Design review of a nanobody against a bacterial DUF6970 domain

The most distinctive residue of this site was a tryptophan, set on a strand beside a helix that offered both hydrophobic and polar side chains. The target was a bacterial DUF6970 domain-containing protein, possibly a single domain of it, and the binder was a nanobody. All structures here were computed, and every change in binding was a prediction rather than a measurement.

Target sequence: MPDEPDAQPAAVSDEWLTNLVQQLRQEDPANPPAKIYRYKYKEQTVYYLTSRCCDIPGKLFDVNGEVICEPDGSITGEGDGKCADFFKERTNETLIWEDKREQ

Starting nanobody: QVQLQESGGGLVQAGGSLRLSCAASGSIIRINAATWYRQAPGKQREWVATMLDTGTTNYASSVEGRFTLSRDNAKNTVYLQMNSLKPEDTAVYYCNLLIVSGLYWGQGTQVTVSS

Computed backbone of the complex, before any changes:
């Protein structure tokens, strides 16, 4: 019974969101636990993976899984500067997934 | 706990159609992404199609134009309509659902396409 997903990326595919979650679940739980939200930003649907310890920046993805920017995190906490208005302009927050592992 | 039930598989002749269903039950708020994979005997599992909760769909090149995803949010069910089936589509098809609490897999449903 295939209760365990394959870690191997089977194809160059647009299942990027599911693959991202699979990858995060194969890593040790982050601090704070990783979360993925969906937002509307600049008239587009985007997905935000939260920043995490240590020096792991947050990432903002378009619907195709292409990284748009790193809105926060890294050493300074200010991201990469490419979407400085993200936290002000984002709307329609929806929690997509959170890592509930406690180990 | 979330449980998935795939159904709709079976034996069909080439050129025929089947509709697979993936129904979720248990503690579920909404399906945020739905993915179908398939695995033929002795082969690696391959990605077939993904639907995001926004309605965006993507298909493997081998099935594009023949397979269509859809969903019924009221029933927490995702469908894969498979048309113009070919013998190479023969496989066990697995549904994977992304919800807030994680990724959940169905047990698989056999699709057999005879020539």
């Amino acid at each position: 019974m295939p209760d365990e997903p394959d870690a191997q990326p089977a194809a160059v595919s647009d299942e990027w969101l599911t693959n991202l979650v699979q990858q995060l679940r194969q890593e040790d739980p982050a601090n704070p636990p990783a979360k993925i939200y969906r937002y509307k930003y600049k008239e587009q649907t985007v997905y935000y993976l939260t920043s995490r310890c240590c020096d792991i920046p947050g990432k903002l993805f378009d619907v195709n899984g292409e990284v748009i920017c790193e809105p926060d995190g890294s050493i300074t906490g200010e991201g990469d500067g490419k979407c400085a208005d993200f936290f002000k302009e984002r709307t329609n927050e929806t929690l997509i997934w959170e890592d509930k592992r406690e180990q | 706990q979330v449980q998935l039930q795939e159904s709709g598989g079976g034996l069909v002749q080439a050129g025929g159609s089947l509709r697979l269903s993936c129904a979720a039950s248990g503690s579920i708020i909404r399906i945020n992404a739905a993915t179908w994979y398939r695995q033929a005997p002795g082969k690696q599992r391959e990605w077939v199609a993904t639907m995001l909760d926004t309605g965006t769909t993507n298909y493997a090149s081998s099935v594009e134009g023949r397979f269509t995803l859809s969903r019924d949010n009221a029933k927490n069910t995702v469908y894969l309509q498979m048309n113009s089936l070919k013998p190479e589509d023969t496989a066990v098809y697995y549904c994977n659902l992304l919800i807030v609490s994680g990724l959940y897999w169905g047990q698989g449903t056999q699709v057999t396409v005879s020539s």

Numbering runs sequentially along each chain, with no antibody scheme applied. The tryptophan was target W97, and the starting nanobody's CDR3 lay across it and the helix residues L17, T18, V21 and Q22. CDR1 hydrogen-bonded to the target's backbone at L95 and I96, CDR2 formed a salt bridge with target R38, and framework and CDR2 residues covered target S13 to E15. Each mutant was compared with the parent sequence, meaning the best design up to that point.

Mutant 1. The replacement was G to D at position 102 in CDR3, where the glycine only grazed target W97. Given this change, the mutant was expected to surpass the parent sequence in binding. The aspartate lay against target R25 and formed a salt bridge with it, so the gain probably came from pairing a charge that glycine had left unused. D102 was carried forward.

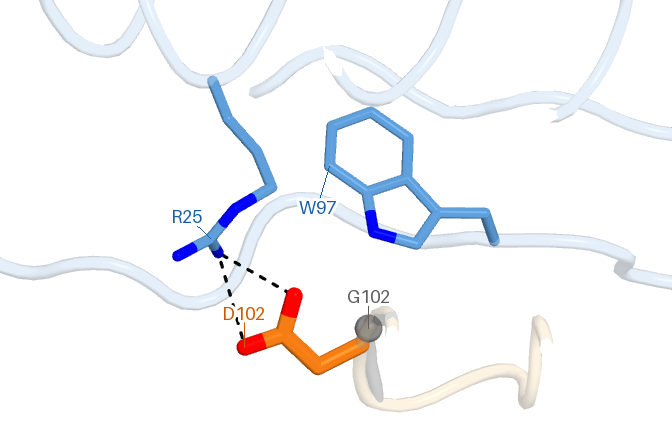
G to D at position 102 with target R25 and W97, showing the old side chain in gray, the new one in orange and target residues in blue. These views use one predicted model apiece and draw its polar contacts as dashes; only those that persist from model to model count as bonds in the text.

Mutant 2. L to G at position 103 removed a CDR3 side chain that rested on V21 and Q22 of the target helix. When binding was modelled, the result was a large loss relative to the parent sequence. No reliable bound arrangement emerged. Glycine presumably left the helix uncovered and made the loop more flexible.

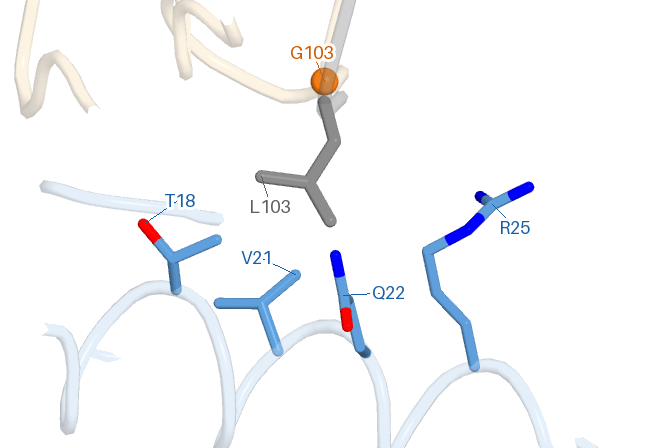
L to G at position 103, laid onto the parent's pose, with target T18, V21, Q22 and R25.

Mutant 3. L to Y at position 98 altered the CDR3 residue nestled among target L17, V21 and W97. Following this replacement, the target was predicted to be bound far worse than by the parent sequence. The mutant could not be placed with confidence. A rigid ring with a polar tip probably fitted poorly into a hydrophobic space that suited leucine.

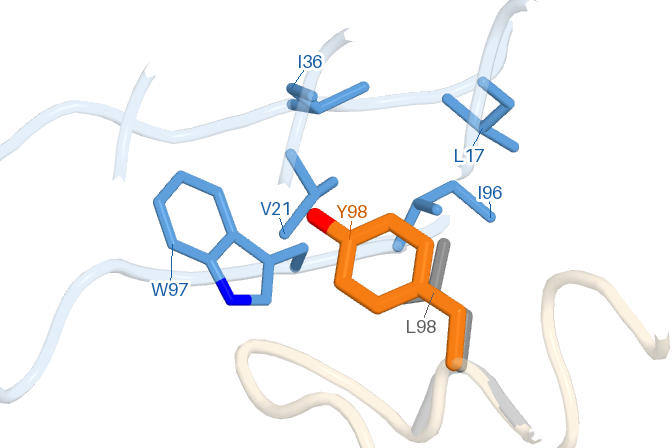
L to Y at position 98, laid onto the parent's pose, with target L17, V21, I36, I96 and W97.

Mutant 4. L to Y at position 103 put an aromatic ring in place of the leucine on target V21 and Q22. The predicted outcome for engagement of the target was a large loss, with no dependable model of the complex. Since both glycine and tyrosine fared badly, this spot seemed to need a side chain of about leucine's size and shape.

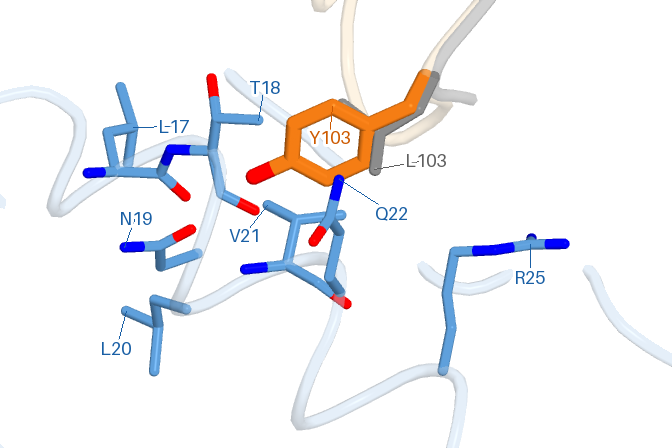
L to Y at position 103, laid onto the parent's pose, with target L17 through Q22 and R25.

Mutant 5. This mutant combined N to L at position 32, T to Y at position 50 and L to N at position 103. N32 in CDR1 had lain against target I96 and hydrogen-bonded to its backbone, T50 in CDR2 had touched target E15, and L103 had covered target V21 and Q22. The mutant was expected to fall far short of the parent sequence, and its position on the target was uncertain. Losing L103 was a plausible cause, although the replacements could not be separated.

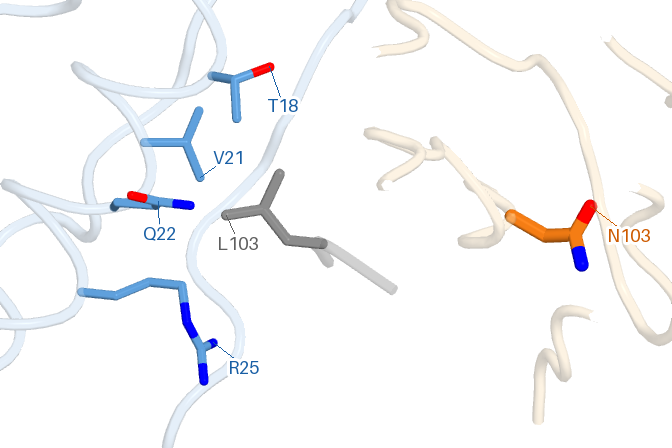
L to N at position 103, laid onto the parent's pose, with target T18, V21, Q22 and R25.

Mutant 6. V to Y at position 100 changed a CDR3 residue that leaned on target L95 and shared a backbone hydrogen bond with target E98. Modelled binding showed a large loss relative to the parent sequence. The tyrosine only brushed target L95, I96, W97 and K100, and the backbone bond was gone, though binder L103 gained contact with target T18. The ring probably kept the loop from lying close to the strand.

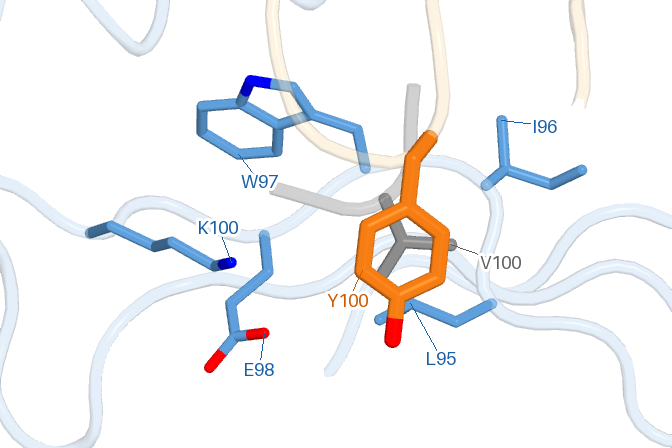
V to Y at position 100 with target L95, I96, W97, E98 and K100.

Mutant 7. A to S at position 33 added a hydroxyl to a CDR1 residue in faint contact with target T18. The target was predicted to be bound far worse than by the parent sequence, and no convincing complex was obtained. The old contact did not explain so large an effect, though a polar group may have been unwelcome near target L17.

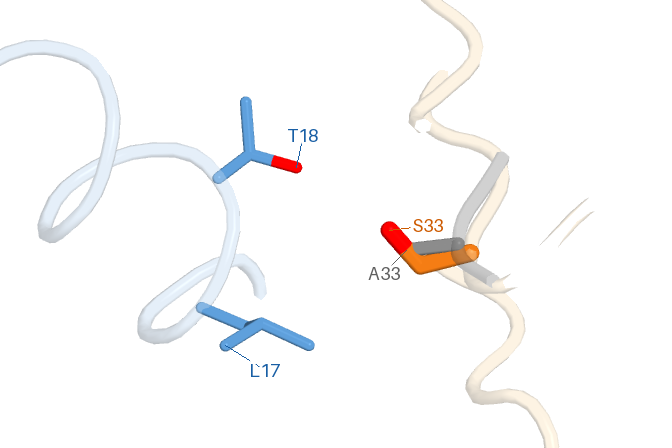
A to S at position 33, laid onto the parent's pose, with target L17 and T18.

Mutant 8. I to T at position 99 changed a CDR3 residue that scarcely reached target I96 and W97. The predicted outcome was an improvement. The threonine was just as peripheral, but binder V100 gained a backbone hydrogen bond with target I96, binder D53 bonded to target Y47, and binder Y94 met target P2. The benefit was probably indirect, perhaps a better seating of the loop. T99 was carried forward.

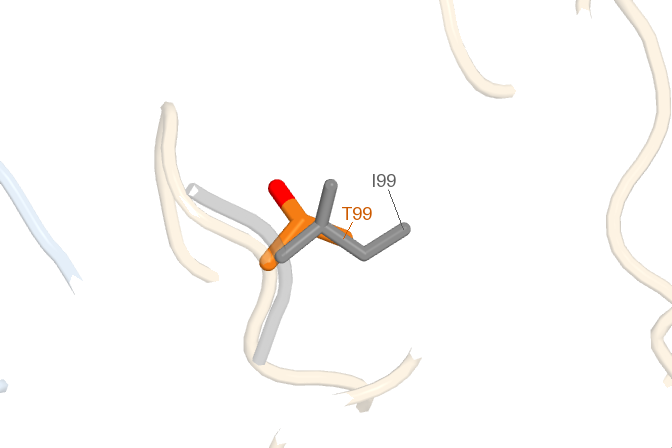
I to T at position 99, with no target residue close enough to be drawn.

Mutant 9. The replacements were T to K at position 54, N to S at position 58 and L to V at position 98. In CDR2, T54 had skimmed target R38, T45 and Y47, and N58 had touched target S13, while L98 had filled the space between target L17, V21 and W97. The mutant was expected to bind far less well than the parent sequence. K54 lay against target R38, S58 met target D14, and V98 kept only target W97. Binder D102 also stopped packing against target R25. Either the valine's shorter reach or the placing of lysine beside arginine could have contributed.

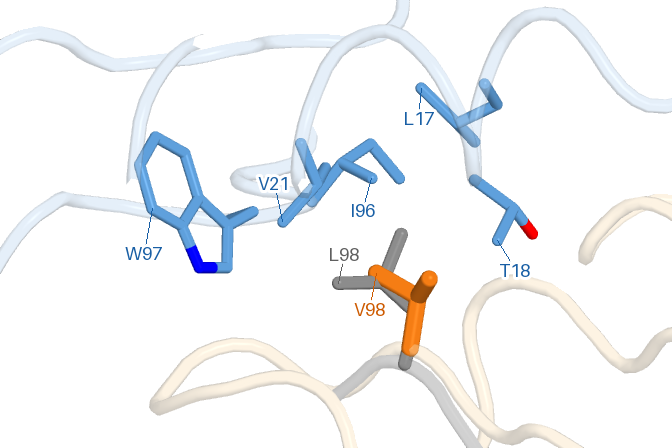
L to V at position 98 with target L17, T18, V21, I96 and W97.

Mutant 10. N to T at position 96 altered a residue at the base of CDR3 that lightly touched target T18. Binding was modelled as a loss relative to the parent sequence. The threonine made the same faint contact and binder L103 gained target T18, but binder L52 left target L17 and binder Y94 left target P2. The branched side chain may have nudged its neighbors, as its own contacts offered no explanation.

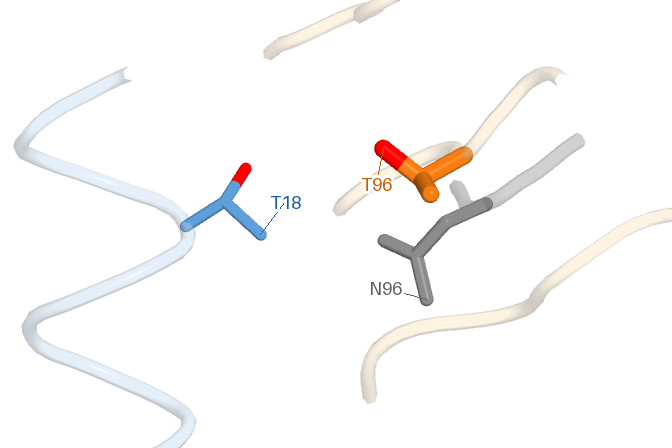
N to T at position 96 with target T18.

Mutant 11. N to V at position 32 replaced the asparagine that lay on target I96 and bonded to its backbone. The target was predicted to be bound about as well as by the parent sequence, which was retained. Valine kept the packing without the hydrogen bond. Binder W47 gained target V12, while binder T35, T50 and L52 lost contacts along the helix. The asparagine's bond therefore appeared dispensable in this setting.

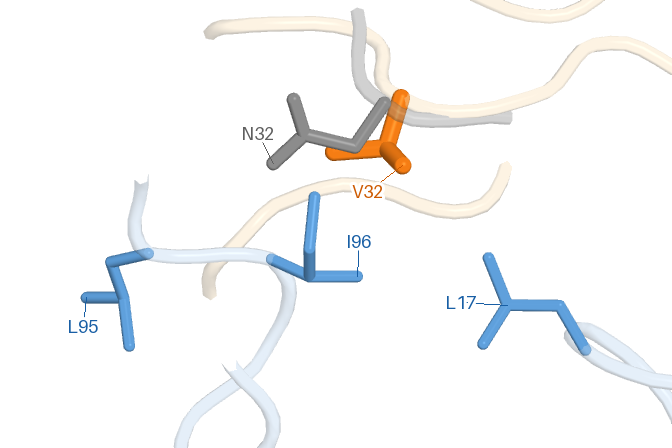
N to V at position 32 with target L17, L95 and I96.

Mutant 12. T to K at position 50 put a positive charge where threonine had rested on target E15. The predicted outcome for engagement was a loss. The lysine lay on target D14 and bonded to its backbone, but formed no salt bridge. Binder T35 and D53 lost hydrogen bonds to target T18 and Y47, and binder L52 left target L17. The long side chain apparently disturbed more than it added, despite the acidic surroundings.

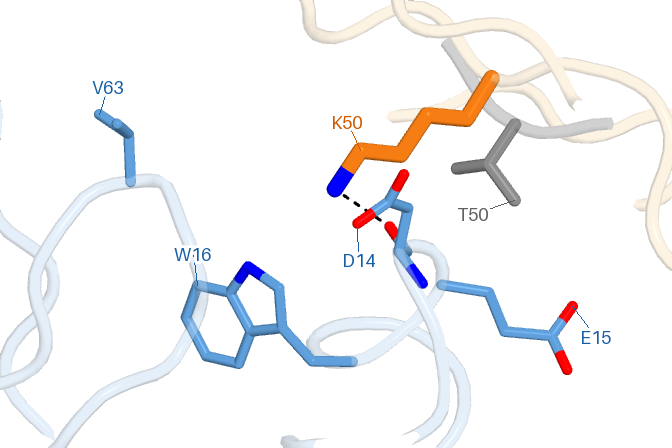
T to K at position 50 with target D14, E15, W16 and V63.

Mutant 13. This mutant carried A to I at position 33, T to L at position 54 and L to E at position 103. A33 had grazed target L17 and T18, T54 had been at the fringe of target R38, T45 and Y47, and L103 had sat on target V21 and Q22. It was expected to fall far short of the parent sequence, and no binding mode could be trusted. A carboxylate over target V21 was a likely liability, but its effect was not isolated.

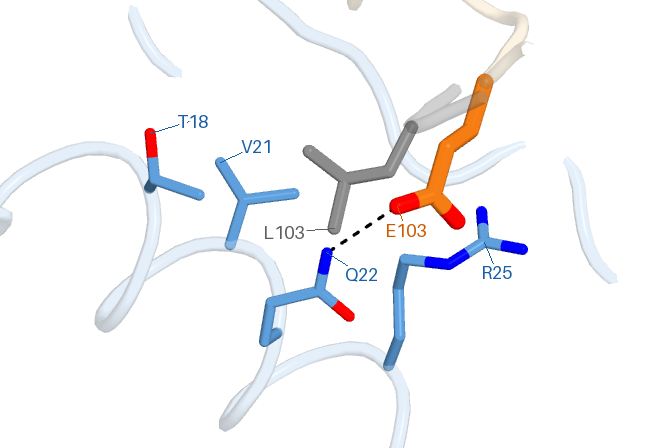
L to E at position 103 with target T18, V21, Q22 and R25.

Mutant 14. The replacements were N to F at position 32, T to N at position 50 and N to S at position 96. The old residues had contacted target I96, E15 and, faintly, T18, respectively. Modelled binding came out roughly at parity, and the parent sequence was retained. The nanobody shifted, with F32 reaching target L17, R38, Y47 and I96, N50 hydrogen-bonding to target D14, and S96 making no lasting contact. Binder T35 moved its hydrogen bond from target T18 to D14, and binder R30 lost its bond to target L95. Gains and losses seemed to cancel.

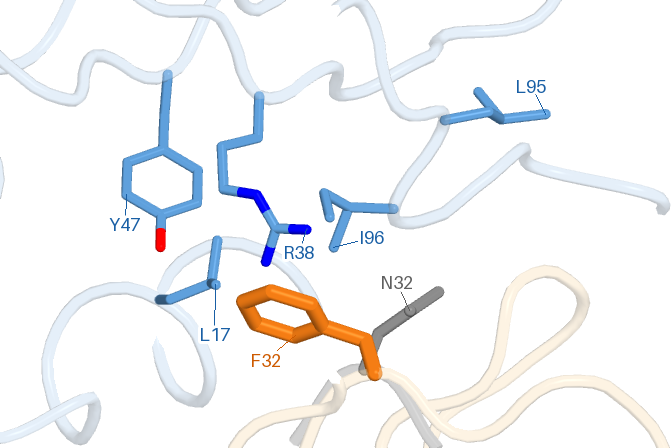
N to F at position 32 with target L17, R38, Y47, L95 and I96.

Mutant 15. This mutant joined A to F at position 33, T to N at position 50 and S to D at position 101. A33 had been in slight contact with target L17 and T18, T50 had rested on target E15, and S101 in CDR3 had skirted target W97, E98 and K100. The target was predicted to be bound better than by the parent sequence. In a shifted pose, F33 packed against target D14, L17 and Y47, binder N50 and T35 both hydrogen-bonded to target D14, and D101 lay against target K100. Binder N32 gained a bond to the backbone of target L95. Added aromatic packing, polar pairing and a favorable charge could each have helped, and none could be credited alone. All three replacements were carried forward.

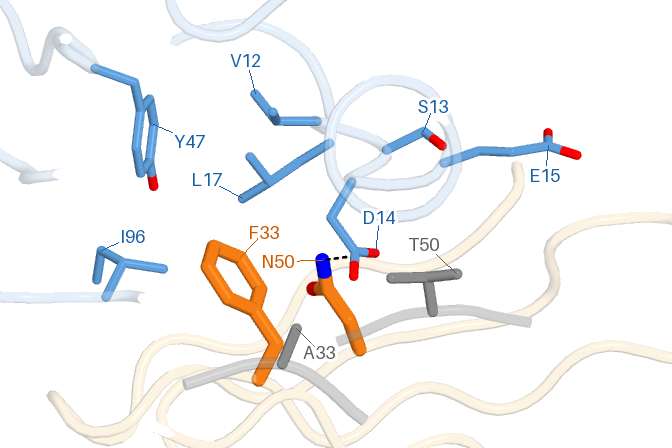
A to F at position 33 and T to N at position 50 with target V12 through E15, L17, Y47 and I96.

Mutant 16. The replacements were T to N at position 35, Y to M at position 59 and D to M at position 102. T35 in CDR1 had packed against and bonded to target D14, Y59 in CDR2 had grazed target A11, and D102 had paired with target R25. The predicted outcome was a large loss. N35 kept the hydrogen bond but not the packing, M59 made no stable contact, and M102 only brushed target R25 and W97. Binder Y37 lost target E15 and T18, although binder D53 gained contacts. The missing salt bridge was a likely contributor, consistent with mutant 1, but the other replacements may have shared the cost.

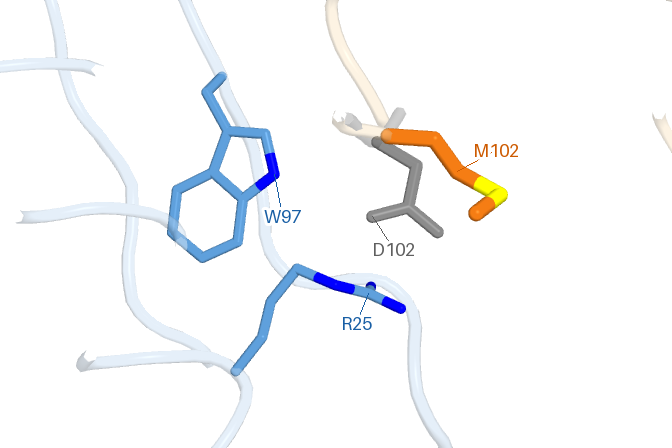
D to M at position 102 with target R25 and W97.

The best design overall was mutant 15, which carried F33, N50, T99, D101 and D102. It was predicted to bind far better than the starting nanobody, with a confidently modelled interface.

Final nanobody: QVQLQESGGGLVQAGGSLRLSCAASGSIIRINFATWYRQAPGKQREWVANMLDTGTTNYASSVEGRFTLSRDNAKNTVYLQMNSLKPEDTAVYYCNLLTVDDLYWGQGTQVTVSS

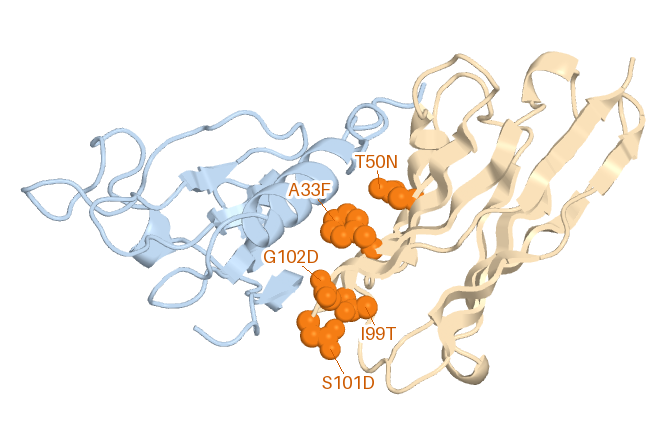
The whole final complex, with the target in pale blue, the binder in pale orange and side chains that differ from the start as orange spheres.

The predictions favored a closely fitted aliphatic core in CDR3: leucine at position 98 against target L17, V21 and W97, leucine at position 103 on the helix, and a compact valine at position 100 that let the backbone pair with target E98. Around that core they favored aspartate at position 102 opposite target R25 and threonine at the peripheral position 99. As a group, they also favored an aromatic residue at position 33 against target L17 and Y47, asparagine at position 50 joining binder T35 on target D14, and aspartate at position 101 beside target K100. Binder D53 on target R38 and framework Y37, R45 and W47 around target E15 completed the interface but were never varied, while position 32 tolerated valine. The predictions argued against tyrosine at positions 98, 100 and 103, glycine at 103, serine at 33, lysine at 50 and threonine at 96, and no mutant that gave up either core leucine approached its parent in computed binding.